Swapping residues in a nanobody against an Actinomycetes carrier domain-containing protein

Target sequence: MSVQNTFAGRVAATEIRALVTDILGVEVPGEGSFIGHGGDSFHAVVIVSRIEEQWGVEVEFLDVLNSTPDGLTETVNTALSGPAQQ

Starting nanobody, numbered sequentially along the chain: DVQLVESGGGLVQPGGSLRLSCAASGFTFDDYVMGWFRQAPGKEREFIGAIRWDSGKTYYAVSEKGRFTISRDNSKNTLYLQMNSLRPEDTAVYYCAARLISALSNGGEPLDYWGQGTLVTVSS

All structures and outcomes here are computed predictions, judged at the binding interface, rather than measurements.

1. What does D54K+K57H+R99W+I101R do to the starting nanobody, the first reference? It is predicted to be strongly deleterious. In the reference, K57 forms salt bridges with target E52 and E58, and R99 lies against target F42 and H43. Losing these may matter, but the variant cannot be placed reliably, and no single swap can be blamed.

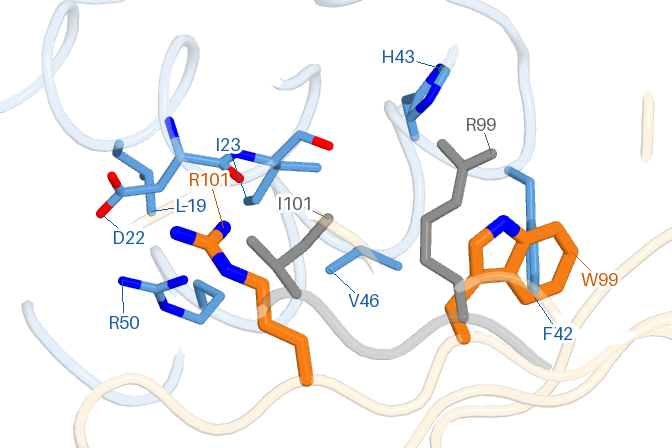
R99W+I101R on the earlier pose near target I23, F42 and H43, with old side chains gray, new ones orange and target residues blue. In every panel, a dashed line is a polar contact in that particular model; a bond that most other predictions lack is treated as absent in the text.

2. How does F29N+K57Q+Y59V+D112Y compare with the start? It is far superior by the score and becomes the reference. The pose shifts, and in CDR3, where D112 had no steady contact, Y112 hydrogen-bonds to target D40 and rests against F42. In CDR2, Q57 trades lysine's salt bridges for hydrogen bonds to target S49 and E52, while V59 keeps tyrosine's contacts with target V45, V48 and F61. Binder position 29 stays out of contact. The new tyrosine plausibly contributes, though this step cannot divide the credit.

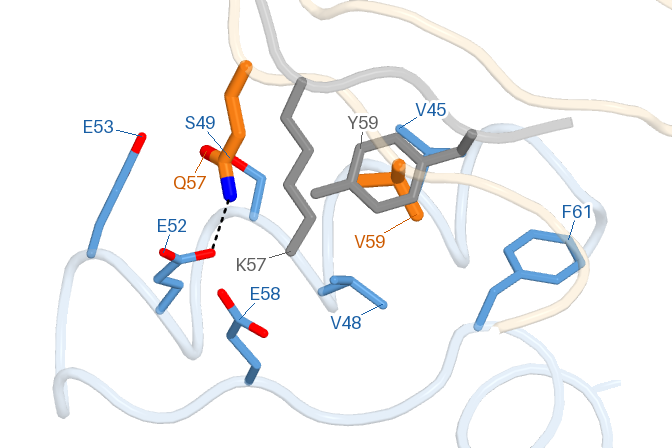
Y59V+K57Q beside target V45, V48, S49, E52 and F61.

3. What happens with R52N in CDR2? It is expected to hurt, so the reference stands. Asparagine keeps arginine's hydrogen bond to target S49 but loses the salt bridge to E53, and this short polar side chain seems to offer little in exchange.

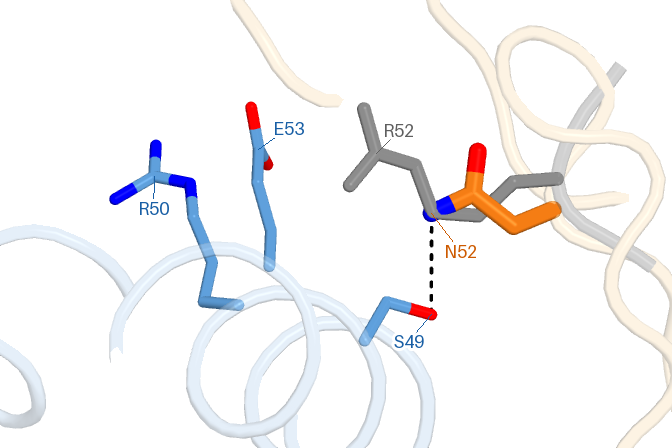
R52N with target S49, R50 and E53.

4. How does Y112H fare? The predicted effect is strongly negative, and the swap is dropped. No dependable pose emerges. Histidine's smaller, more polar ring may be unable to reach target D40 and cover F42 as tyrosine does.

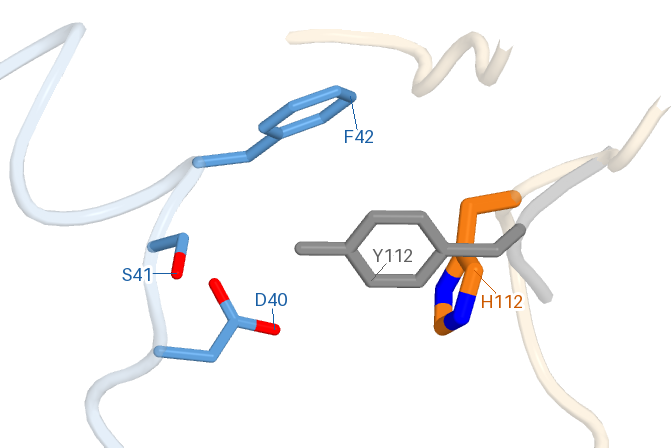
Y112H laid onto the earlier pose, near target D40, S41 and F42.

5. What comes of R52L+Q57K+V59Y+S105G? It underperforms the reference in silico. L52 gives up arginine's polar contacts to touch target V45, K57 pairs with target E52, and G105 in CDR3 makes a backbone hydrogen bond with target I23. Target F61 loses contact with binder positions 59 and 61, and target V45 with binder F47 and A50. Poorer coverage of this hydrophobic patch could explain the result.

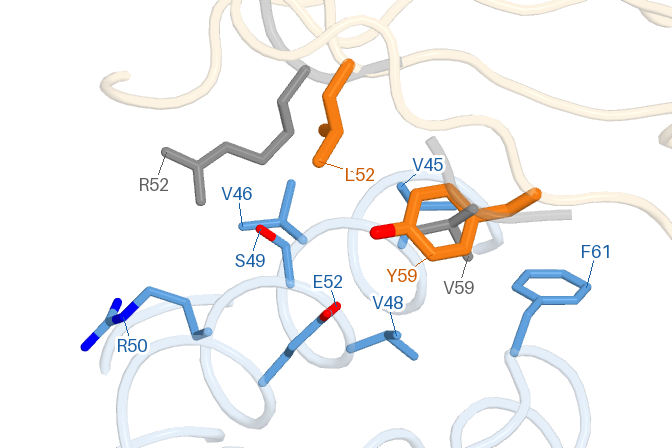
V59Y+R52L among target V45, V48, S49 and F61.

6. What is the effect of Y112K? It is far inferior by the score, and tyrosine stays. Lysine could in principle pair with target D40, but it has no ring to lay against F42. Without a reliable model of the complex, that explanation is tentative.

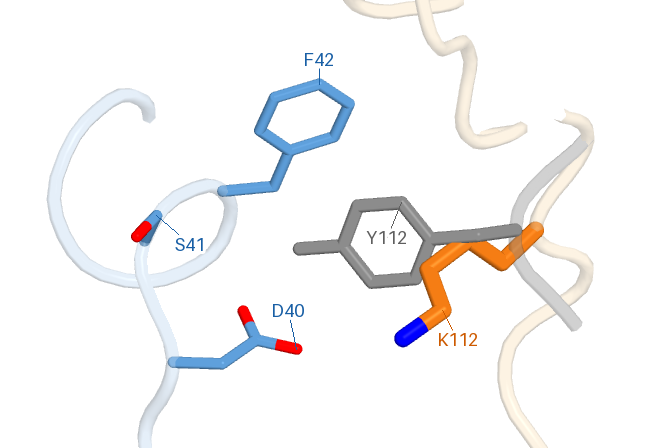
Y112K on the earlier pose, beside target D40, S41 and F42.

7. What about Q57K alone? It is predicted to be neutral, and the reference keeps glutamine. A salt bridge to target E52 replaces hydrogen bonds to S49 and E52, apparently an even trade. This suggests that K57Q was not the main source of the gain in step 2.

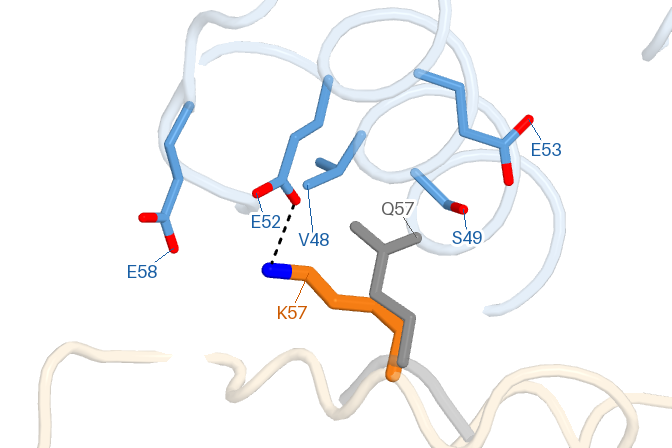
Q57K facing target S49, E52 and E58.

8. Where does V33L+Q57M+V59T+Y112L lead? It is expected to hurt badly, and none of it is kept. The swaps enlarge a CDR1 residue touching target F42, remove the hydrogen-bonding groups of binder Q57 and Y112, and put a hydroxyl where V59 meets hydrophobic target residues. The variant has no trustworthy placement, so the cause is unresolved.

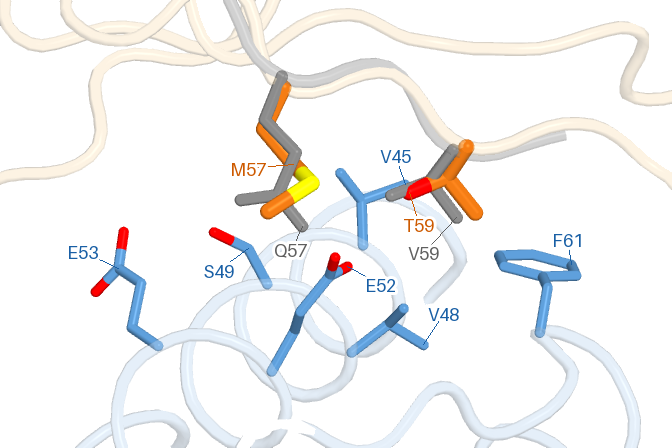
V59T+Q57M on the earlier pose, with target V45, S49, E52 and F61.

9. What does V59S change? Its predicted effect is negative, so valine remains. Valine touches target V45, V48 and F61, whereas serine reaches only V45. Binder R52 also loses its salt bridge, although L104 gains contact with target F42. A small polar residue seems a poor match for this greasy patch.

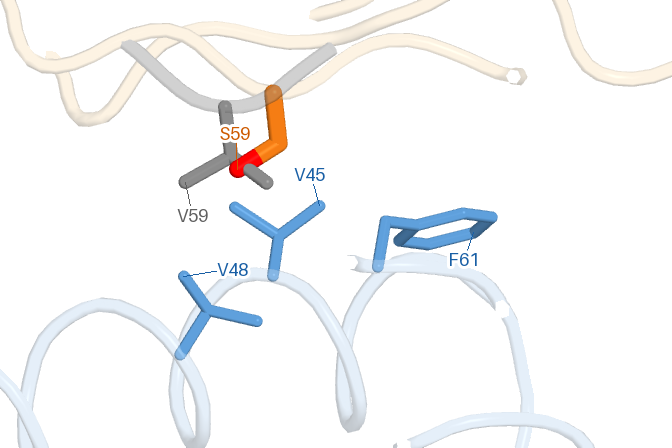
V59S against target V45, V48 and F61.

10. How does the design respond to L111G in CDR3? The swap is predicted to be beneficial and joins the reference. Neither residue makes steady contact with the target, but binder L104 now settles against target F42. Glycine may let the loop rearrange, which would make the benefit indirect.

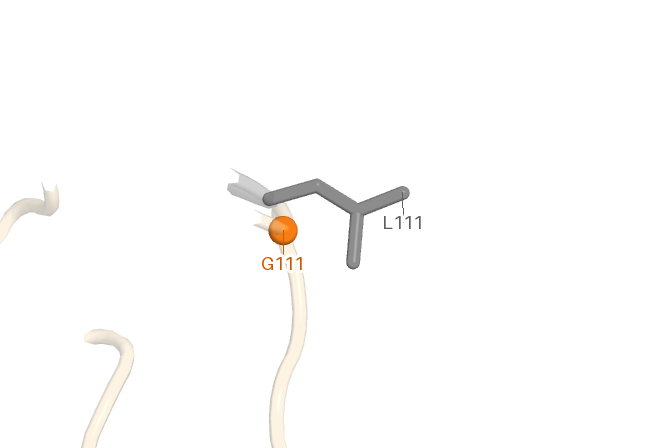
L111G, with no target residue near enough to draw.

11. What follows from Y112W? It underperforms heavily in silico and is discarded. The complex cannot be modelled with confidence. Tryptophan is bulkier than tyrosine and lacks its hydroxyl, so aromatic character alone appears insufficient beside target D40 and F42.

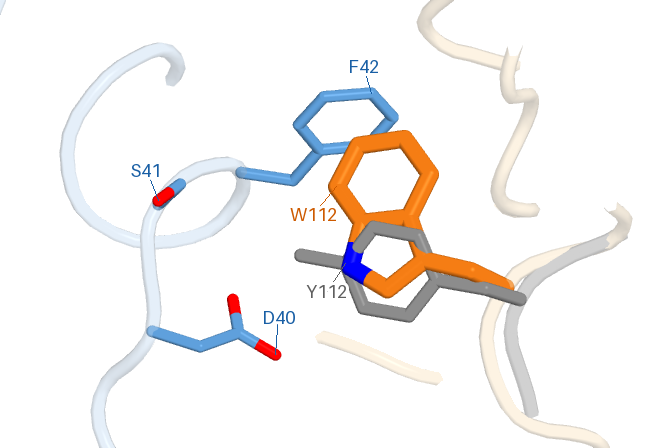
Y112W laid onto the earlier pose at target D40, S41 and F42.

12. How does G35F in CDR1 turn out? It is inferior to the reference by the score. Glycine only grazes target F42, while phenylalanine meets V45, V46 and S49 in a different pose. The original arrangement probably has no room for the ring.

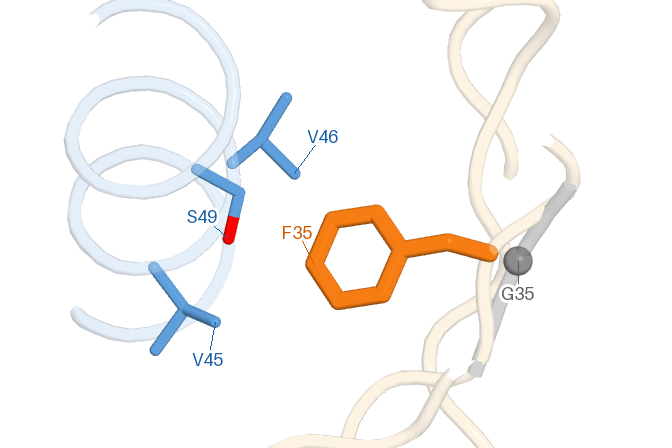
G35F near target V45, V46 and S49, with the old binder laid onto the new pose.

13. What does R52L+Q57K+V59Y+Y112G do? It is predicted to be deleterious, leaving the reference unchanged. As in step 5, target F61 loses contact with binder positions 59 and 61. G112 also forfeits tyrosine's contacts with target D40 and F42, while binder A97 and I101 pick up target F42 and V46, respectively. A pose can therefore form without Y112, at least alongside these other swaps.

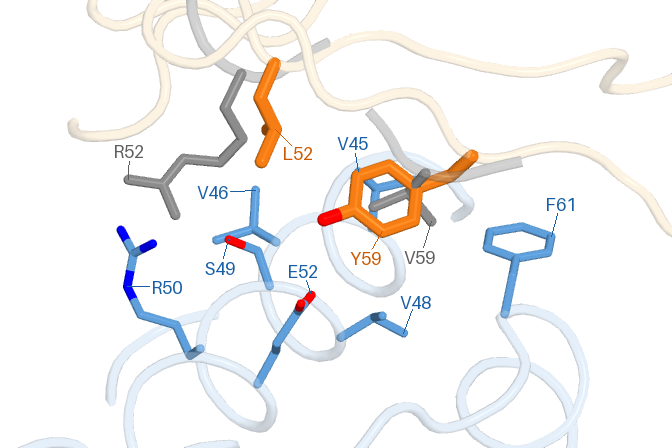
V59Y+R52L next to target V45, V48, S49 and F61.

14. What is the result of A50I in CDR2? The predicted effect is sharply negative, and alanine is retained. Its methyl group sits against target V45, where a larger, branched side chain may not fit, though there is no reliable pose to confirm a clash.

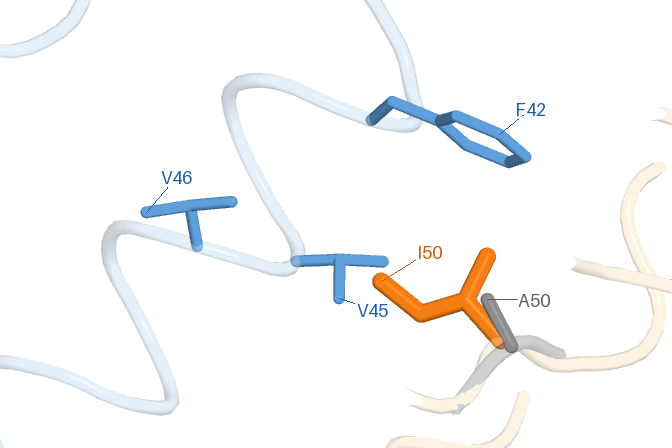
A50I on the earlier pose, by target F42, V45 and V46.

15. What about R52L alone? It outperforms the reference in silico and replaces it. Leucine gives up the hydrogen bond to target S49 and the salt bridge to E53, and instead nestles against V45 and S49. The bridge is thus dispensable, and leucine probably supplies nonpolar contact that asparagine could not. Its companion swaps in steps 5 and 13 likely masked this benefit.

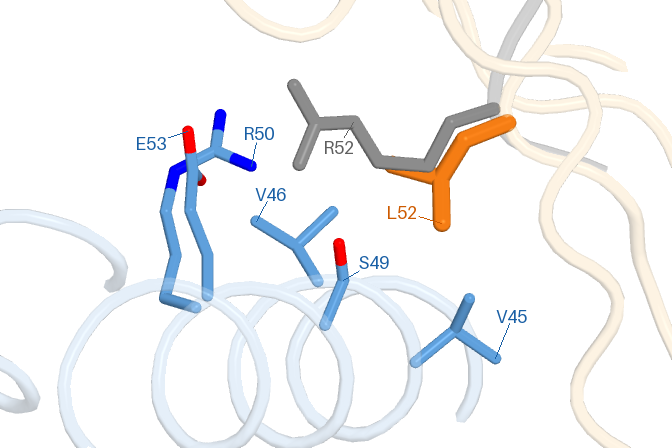
R52L with target V45, S49 and E53.

16. How does P110D in CDR3 compare? It is about level by the score, so proline stays. Neither side chain has a lasting contact with the target, which fits the lack of change.

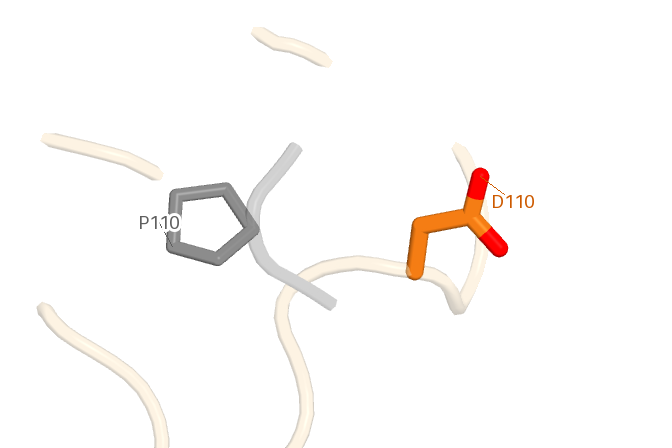
P110D with the old binder laid onto the new pose and no target residue close enough to show.

17. What happens with A50I+Q57Y+V59I+S105T? The set is expected to hurt greatly and is not kept. It enlarges three CDR2 residues facing the target helix around V45 and S49, plus a CDR3 residue that brushes target D22 to G25. No credible pose results. A50I was very damaging alone and may suffice to explain this, so the other swaps cannot be judged.

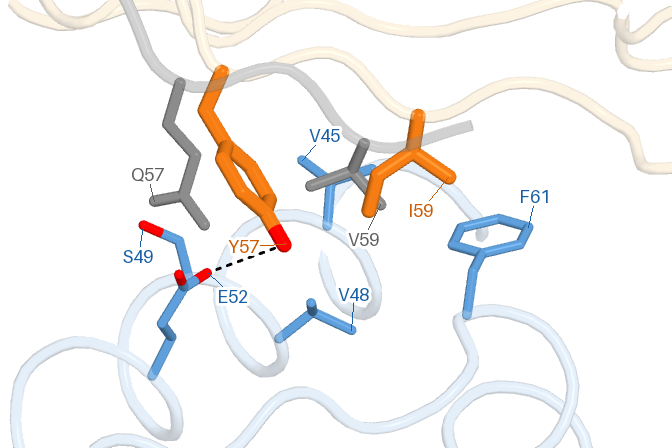
V59I+Q57Y on the earlier pose, near target V45, S49, E52 and F61.

The best design is the reference from step 15, which carries F29N+R52L+K57Q+Y59V+L111G+D112Y. It is far superior to the start by the score, and its interface is predicted with confidence.

Final sequence: DVQLVESGGGLVQPGGSLRLSCAASGFTNDDYVMGWFRQAPGKEREFIGAILWDSGQTVYAVSEKGRFTISRDNSKNTLYLQMNSLRPEDTAVYYCAARLISALSNGGEPGYYWGQGTLVTVSS

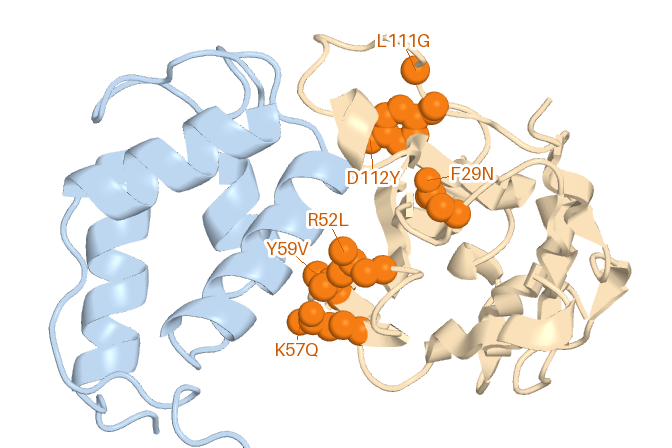
The whole final complex, with the target pale blue, the binder pale orange and side chains that differ from the start as orange spheres.

The predictions favor a binder that covers the target's hydrophobic F42, V45, V48 and F61 and offers polar partners to D40, S49 and E52. Target F42 is the hub, surrounded by binder V33, A50, R99, L104 and Y112 and the framework residues F37 and F47. Target D40 takes a salt bridge from binder R99 and a hydrogen bond from Y112.

On the binder, the favored choices are tyrosine at 112, small residues at 35 and 50, and aliphatic leucine and valine at 52 and 59. Position 57 accepts either glutamine or lysine as a partner for target E52, and glycine at 111 is expected to help without a steady contact of its own. The predictions argue against bulk at 35 or 50, asparagine at 52, serine at 59, histidine, lysine or tryptophan at 112, and combinations that pull away from target F61.